Substitutions in a minibinder directed at PTS fructose transporter subunit IIA

The target is PTS fructose transporter subunit IIA from a Gammaproteobacteria bacterium.

Target sequence: MNQLEPTLDISRAHRFTGLMNKKKLFEKLAELLTLESGPSFHRVLDGLNAREKLGCTCIGKGVAIPHCKLSADTPVAAVMILDEPIKYGENDDNIVDIIFGLMVPVENCEQHLHLLSSIAKLCEQESWLDGLRCLKSDQEITAYLAATETSLGEFL

Starting binder sequence: NDAERDRQFEEIIDAIRQIIAAAHEVERLERRDDGSPDASRALAAARERLRNLREVLRILMRDYLASQ

A model of the two together, with the target as the first chain:
């Protein structure tokens, strides 16, 4: 039993420097959401782009929740924190530096709702968002997310 | 129905957006609260809106599960 416990997989929570635009952001997010046993990178990227064309997934306060629904066994989440905020939508107010990226199964499930509820609760707290923004290393981000009592870590 | 499931999921995302904005407005008003009647009324109204939005989210999530 020396395999890592999957309750928190830090490979999908990262801080980034030099992402220049939304296109590159979505490409990196699709890489993070692509599991060995899940939908391919191209399916994930196409899903993210297709959803975003229906409307911007920014939710305010520098946060966006890009997502896609694909045939998969479980939800997958990724967290991206950007050193420099990027223009995310067509509105000038849509500047984003925190991304909660989601790949969710096409079937409804309680795990989806726990994940969404956890994100909502965290983003309600401006101090929590600011604390996340101040972390400078992937190790610090992982420790911060692990210390947060939420189901989000179960999908990272 | 995939279209219905997609619509329900997007309604949940939109409710989350509204809750985040409302919660930050409550925090803003709490920082400015000087105890005056006007400040008290504004804070109470903002808290009521947040409460109502949380109930909307609860209902949307319940309906999402029921559509399986």
């Amino acid at each position: 039993m020396n395999q890592l416990e999957p309750t928190l997989d830090i490979s999908r929570a990262h801080r980034f420097t030099g992402l220049m635009n939304k296109k590159k952001l979505f490409e990196k997010l699709a890489e993070l959401l692509t599991l060995e046993s899940g939908p391919s990178f191209h399916r994930v990227l196409d899903g993210l782009n297709a959803r975003e064309k229906l409307g911007c997934t920014c939710i305010g306060k520098g946060v966006a929740i890009p997502h896609c629904k694909l045939s998969a066994d479980t939800p997958v989440a990724a967290v991206m924190i950007l050193d420099e905020p990027i223009k995310y939508g067509e509105n000038d107010d849509n500047i984003v530096d925190i991304i909660f990226g989601l790949m969710v199964p096409v079937e409804n499930c309680e795990q989806h709702l726990h994940l969404l509820s956890s994100i909502a609760k965290l983003c309600e707290q401006e101090s929590w968002l600011d604390g996340l923004r101040c972390l400078k290393s992937d190790q610090e981000i992982t420790a911060y997310l692990a210390a947060t009592e939420t189901s989000l870590g179960e999908f990272l | 129905n995939d279209a219905e499931r997609d619509r329900q999921f997007e309604e949940i995302i939109d409710a989350i957006r509204q809750i985040i904005a409302a919660a930050h407005e409550v925090e803003r008003l709490e920082r400015r609260d000087d105890g005056s009647p006007d400040a008290s009324r504004a804070l109470a109204a903002a808290r009521e809106r947040l409460r109502n939005l949380r109930e909307v989210l609860r209902i949307l999530m319940r309906d999402y599960l029921a559509s399986q």

All structures and outcomes described here are computed predictions, with no measurement of binding behind them.

1. The first binder mutant is R31M/L65Y. R31, in helix 1, grazes target E126, while L65, in helix 2, rests against target C109, E110 and L113. Predicted binding deteriorates versus the running best, here the starting design. M31 finds no stable partner, and Y65 keeps target E110 and L113 but loses C109. Either substitution could be responsible.

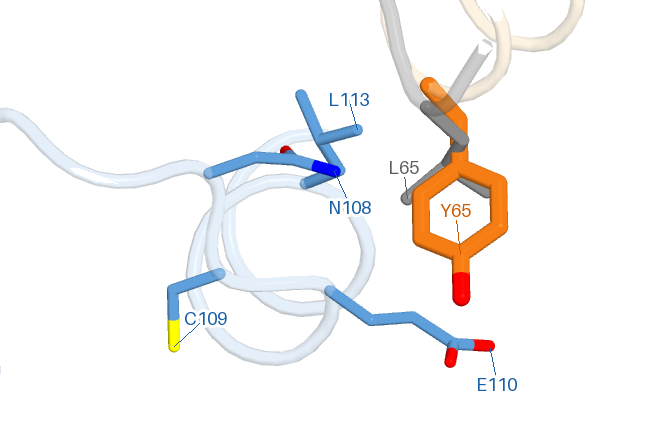
L65Y beside target C109, E110 and L113, with the old side chain in gray, the new one in orange and target residues in blue. Throughout, dashed lines are the polar contacts of just the one model drawn; only those that persist from model to model count as bonds in the text.

2. Q68E adds a negative charge to the binder's last residue, which lies in a loop and brushes target C109 and E110. The substitution is expected to leave the complex about as stable as the running best. E68 settles against target C109, while binder R5 comes near the like-charged target K69, so small effects may offset each other.

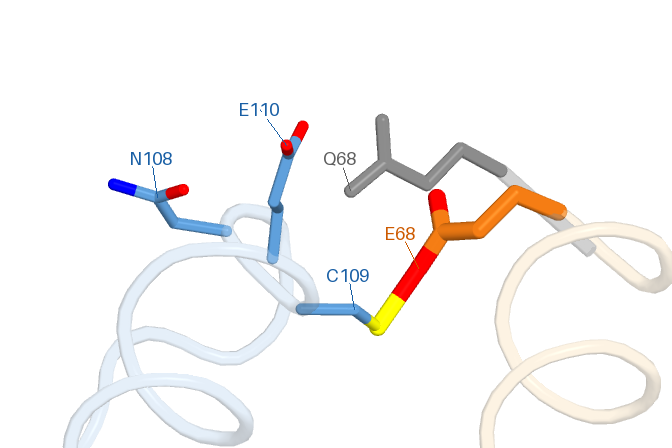
Q68E with target N108, C109 and E110.

3. L65Y now appears alone, replacing the leucine that meets target C109, E110 and L113. Its computed consequence is that binding worsens. Y65 trades target C109 for a hydrogen bond to H114, and binder E10 and Y64 lose their respective hydrogen bonds to target H67 and H112. The larger ring may shift the binder, and could suffice to explain the first mutant.

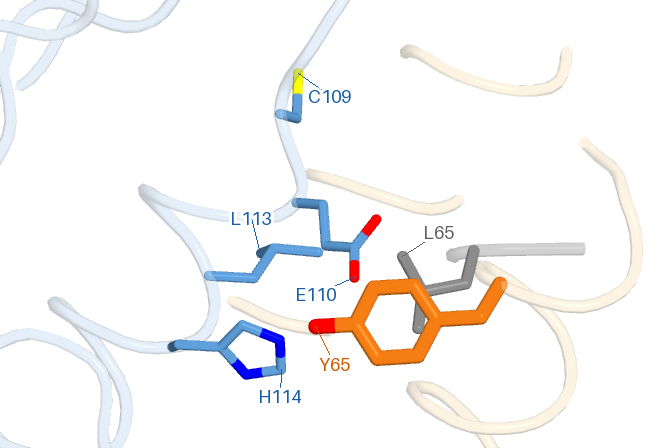
L65Y among target C109, E110, L113 and H114.

4. R31H shortens the helix 1 side chain that just reaches target E126. In this variant, the modelled association is about as strong as in the running best. H31 makes no lasting contact, suggesting that the arginine contributes little in this background.

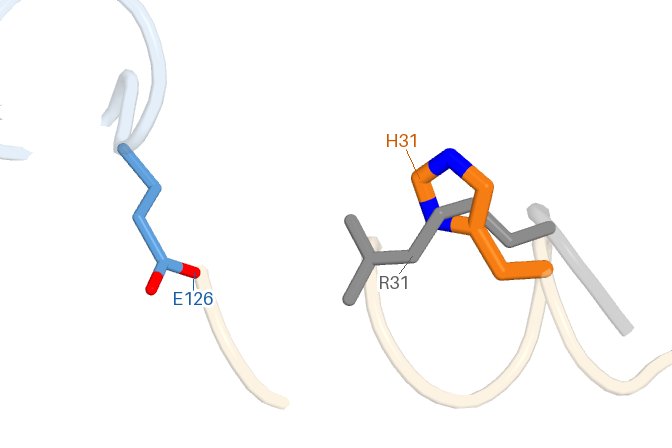
R31H shown with target E126.

5. Y64E replaces a helix 2 tyrosine that hydrogen-bonds to target H112 and leans on L113. On this prediction, it would make binding weaker. E64 retains only target L113, and binder F9 parts from target V104. A charged, flexible side chain is probably a poor substitute for a ring beside a leucine.

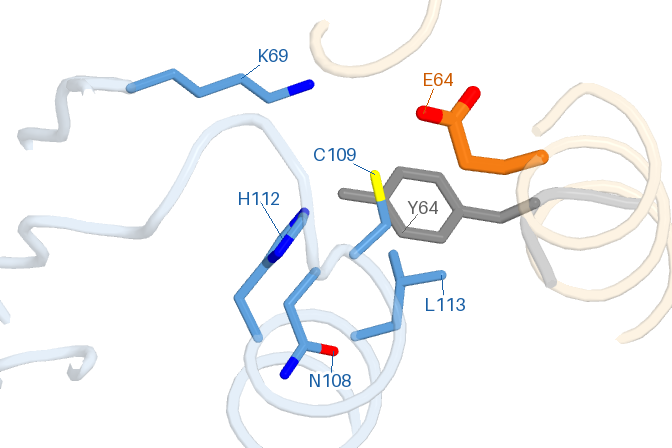
Y64E with target C109, H112 and L113.

6. D6K reverses the charge of a helix 1 residue that forms a salt bridge with target K69. This form of the binder is predicted to grip less tightly. K6 lies against target L54 instead, while binder F9 leaves target V104 and the hydrogen bonds to target H67 and H112 disappear. Repulsion between the lysines plausibly unsettles this end of the interface.

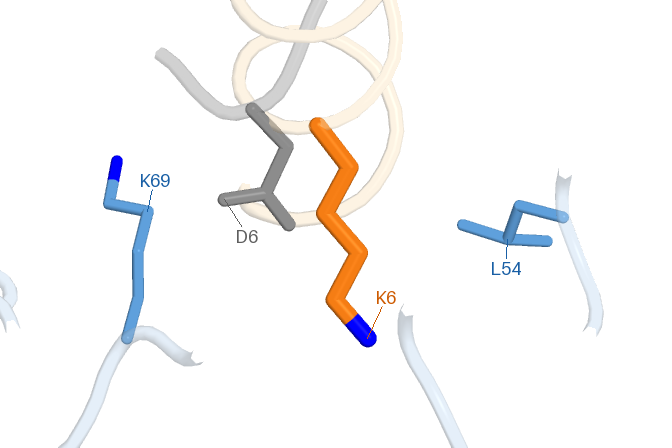
D6K with target L54 and K69.

7. I13M/A23Y alters two helix 1 residues: I13, which contacts target H67 and L116, and A23, which contacts target E124. Computed binding deteriorates sharply versus the running best. The binder can no longer be placed reliably, so no contacts explain the loss, and neither substitution can be singled out.

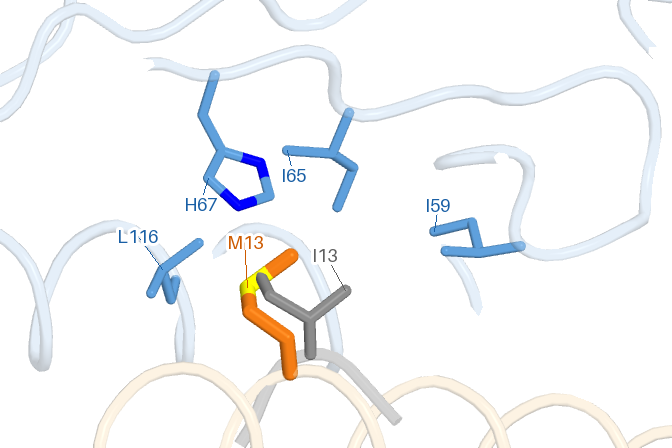
I13M with target I59, I65, H67 and L116.

8. D6S puts a small, neutral side chain in place of the aspartate paired with target K69. It is expected to leave the strength of the complex essentially unchanged. S6 only skims that lysine. The salt bridge thus seems dispensable, and the cost of D6K more likely comes from added positive charge or length.

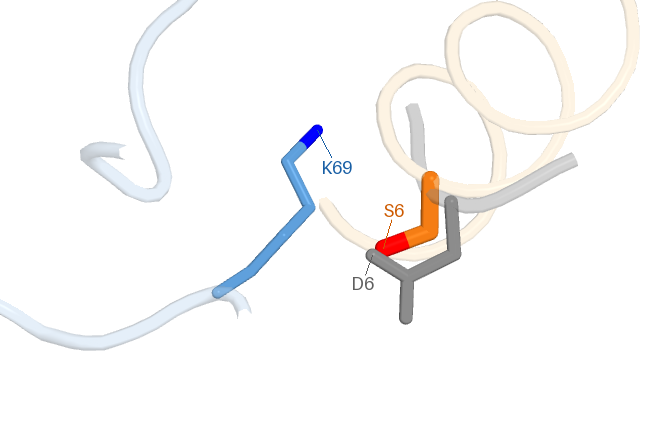
D6S beside target K69.

9. A23K introduces a long, positive side chain where alanine sits against target E124. The predicted consequence is that binding probably worsens. Despite their opposite charges, K23 hardly engages the glutamate and forms no salt bridge, so it may add bulk without any return.

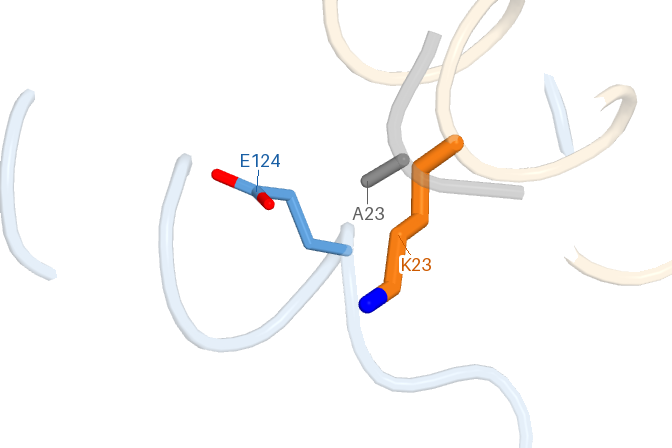
A23K beside target E124.

10. I19V trims a helix 1 residue that also rests on target E124. The variant's computed hold on the target roughly matches the running best. V19 preserves the contact, and binder E27 gains a hydrogen bond to the backbone of target E126. The extra carbon of isoleucine appears unimportant, and the starting design remains the running best.

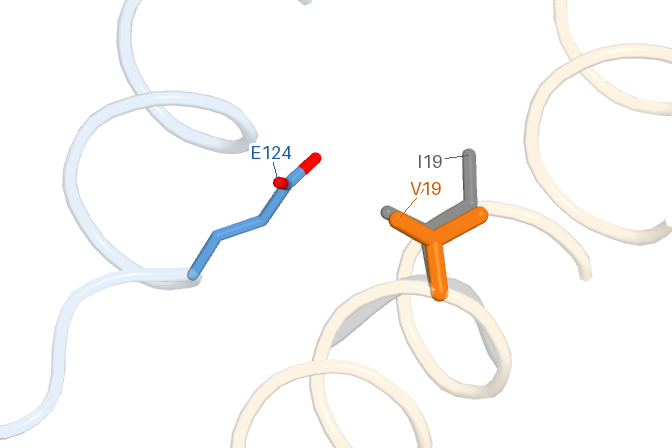
I19V beside target E124.

11. F9S/R17Y changes two large residues in helix 1. F9 lies against target H67, K69, V104 and L116, while R17 touches target I59 and hydrogen-bonds to the backbone of C58. On this prediction, the pair would make binding far weaker. No dependable bound arrangement emerges. Losing the arginine's backbone bond may matter, but the effects cannot be separated.

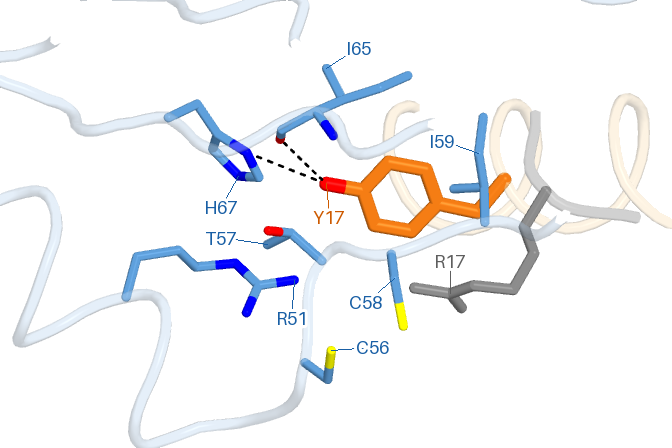
R17Y with target C56, T57, C58 and I59.

12. A23G removes the methyl group that touches target E124. The glycine form is predicted to grip more tightly and becomes the running best. G23 itself has little contact, but binder I20 reaches target K61 and binder E27 bonds to the backbone of target E126, while binder I13 leaves target H67. Removing the side chain may let this stretch of helix seat more favorably.

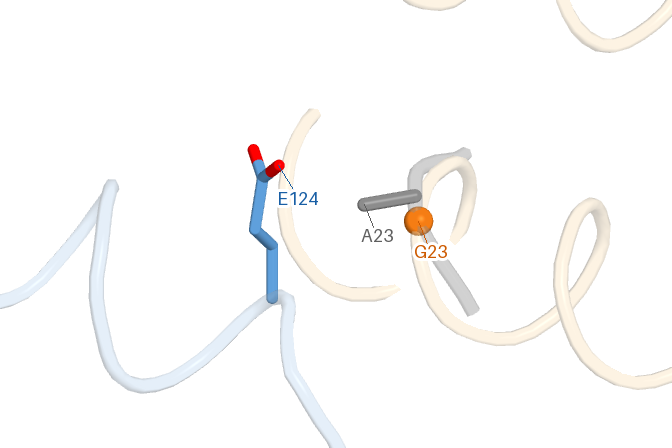
A23G beside target E124.

13. H24F, made with G23 retained, replaces a helix 1 histidine that contacts target K61, E124 and E126 and hydrogen-bonds to the backbone of C123. Modelled binding deteriorates versus the running best. F24 keeps the packing and adds target L129, but its ring cannot form the hydrogen bond, a loss that seems to matter in this background.

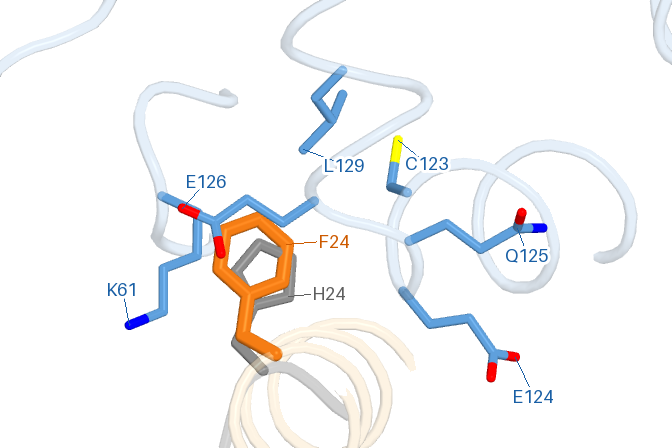
H24F among target K61, C123, E124, E126 and L129.

14. D6F exchanges the aspartate that bridges to target K69 for an aromatic residue. It is expected to weaken the complex greatly. F6 still touches that lysine, without the charge pairing. Since serine is tolerated here, the bulky nonpolar ring is a likelier cause than the missing salt bridge.

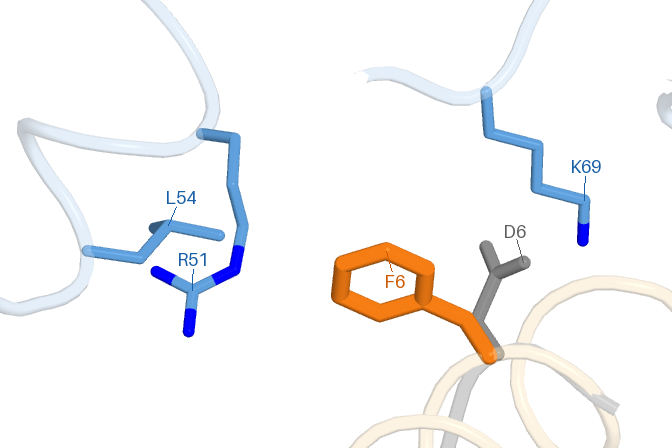
D6F with target R51, L54 and K69.

15. I13S/H24F replaces both the isoleucine now lying against target I65 and L116 and the histidine bonded to the backbone of target C123. The computed consequence is much poorer binding, and the binder's position becomes uncertain. The loss exceeds that of H24F alone, suggesting that serine removes useful hydrophobic packing at position 13.

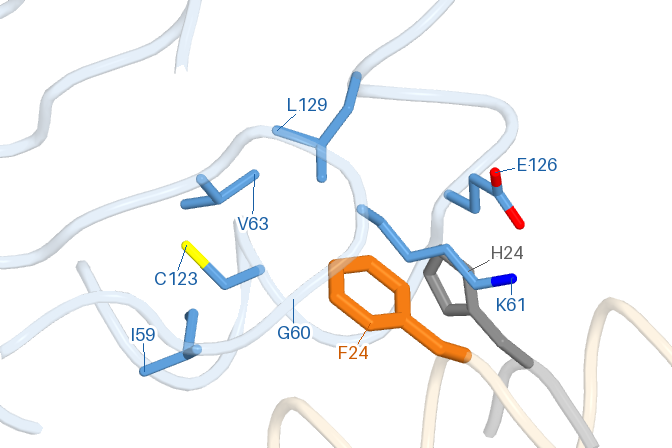
H24F with target I59, K61, C123, E126 and L129.

16. F9D places a short acidic side chain where phenylalanine now contacts target H67, V104, H112 and L116. In this variant, predicted binding is stronger than in the running best, and D9 is carried forward with G23. D9 forms a salt bridge with target R51 and a hydrogen bond to H67. Binder D6 and E10 meet target L54, and E10 also bonds to the backbone of target G55. These gains apparently outweigh the loss of the ring's packing, of the bridge to target K69 and of binder I13's contact with target L116. Nonpolar contacts can evidently be worth trading when a complementary charge is within reach.

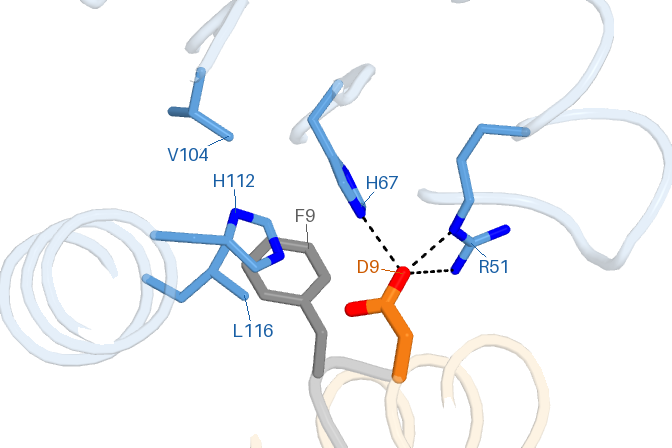
F9D with target R51, H67, V104, H112 and L116.

17. G23N/H24W enlarges adjacent binder residues: the glycine that skims target E124, and the histidine that meets target K61, C123, E124 and E126. On this prediction, binding would be little different, so neither is kept. N23 hydrogen-bonds to the backbone of target E124, while W24 bonds to the backbones of target C123 and E124 and reaches L129. Losses elsewhere, including binder E10's contacts with target L54 and G55, may cancel these gains.

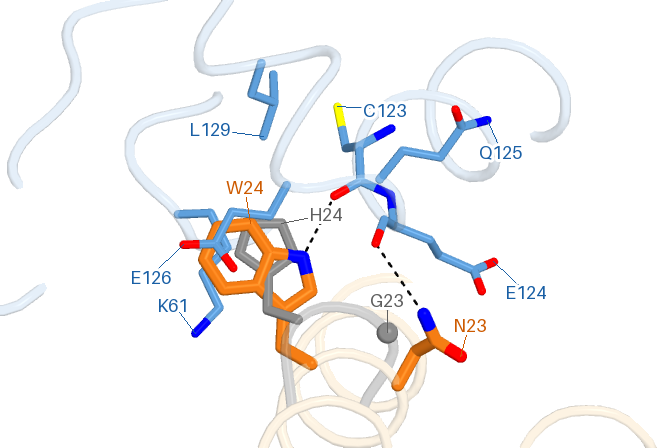
G23N/H24W among target K61, C123, E124, E126 and L129.

18. I20V/R54F alters both helices. I20 sits against target I59, K61 and C123, and R54 forms a salt bridge with target E124. This form is predicted to grip more tightly, and both substitutions join the running best. V20 keeps the same neighbors, while F54 lies across target A120, K121 and E124. Binder D9 adds packing against target R51, and binder H24 gains a backbone-to-backbone hydrogen bond with target E124. The ring plausibly covers nonpolar parts of the target helix, although neither substitution is tested alone.

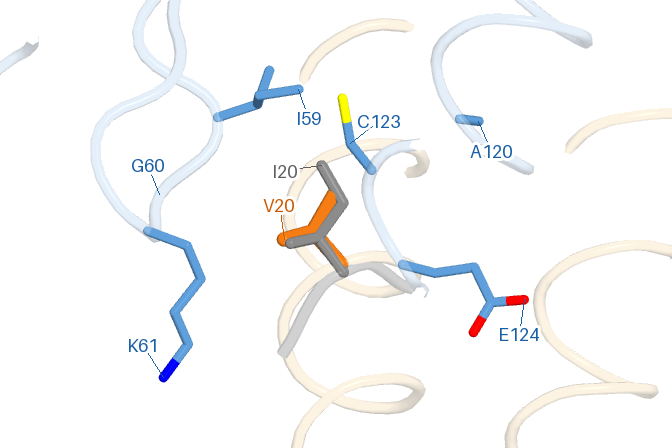
I20V among target I59, K61, A120 and C123.

19. H24F is made in this new background, where the histidine contacts target K61 and E126 and bonds to the backbones of C123 and E124. Predicted binding holds roughly steady versus the running best, which keeps H24. F24 again gains target L129 and loses the hydrogen bonding. The improved interface may depend less on those bonds, but the contacts do not settle why this outcome differs from mutant 13.

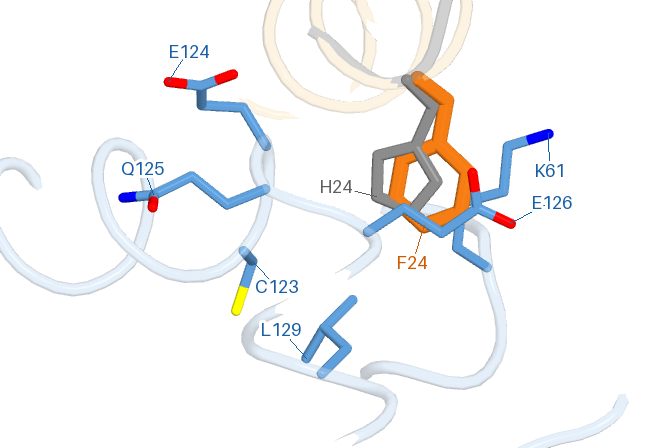
H24F with target K61, C123, E124, Q125, E126 and L129.

The best design overall is mutant 18, which carries F9D/I20V/A23G/R54F. It is predicted to bind far better than the starting design, and its interface is modelled with confidence.

Final binder sequence: NDAERDRQDEEIIDAIRQIVAAGHEVERLERRDDGSPDASRALAAARERLRNLFEVLRILMRDYLASQ

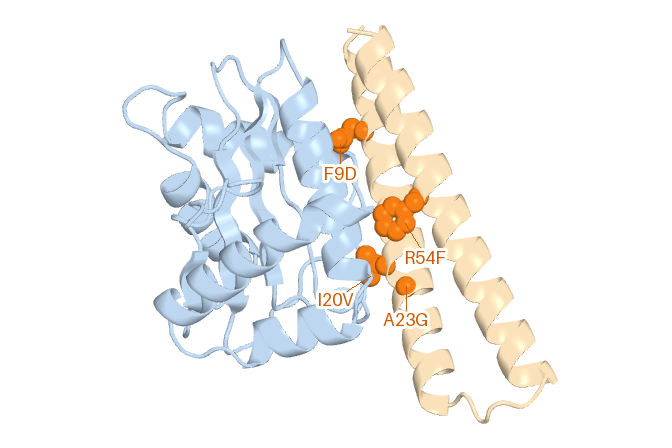
The final complex, with the target in pale blue, the binder in pale orange and the side chains that differ from the start as orange spheres.

Along binder helix 1, the predictions favor aspartate at position 9, facing target R51 and H67, followed by aliphatic residues at 13, 16 and 20 to cover target I59, I65, L116, A120 and C123. Binder R17 adds hydrogen bonds to the backbone of target C56 and C58, although its contribution is never isolated. Glycine is preferred at 23, with asparagine tolerated alongside W24. At 24, a ring able to hydrogen-bond to the backbone of target C123 is the safer choice. On helix 2, the favored design places F54, introduced together with V20, over target A120, K121 and E124, and keeps M61, Y64 and L65 around target L113.

The predictions argue against lysine or phenylalanine at binder position 6, glutamate at 64, tyrosine at 65 and probably lysine at 23. They also strongly disfavor the pairs I13M/A23Y, F9S/R17Y and I13S/H24F, which makes keeping I13 and R17 the prudent course.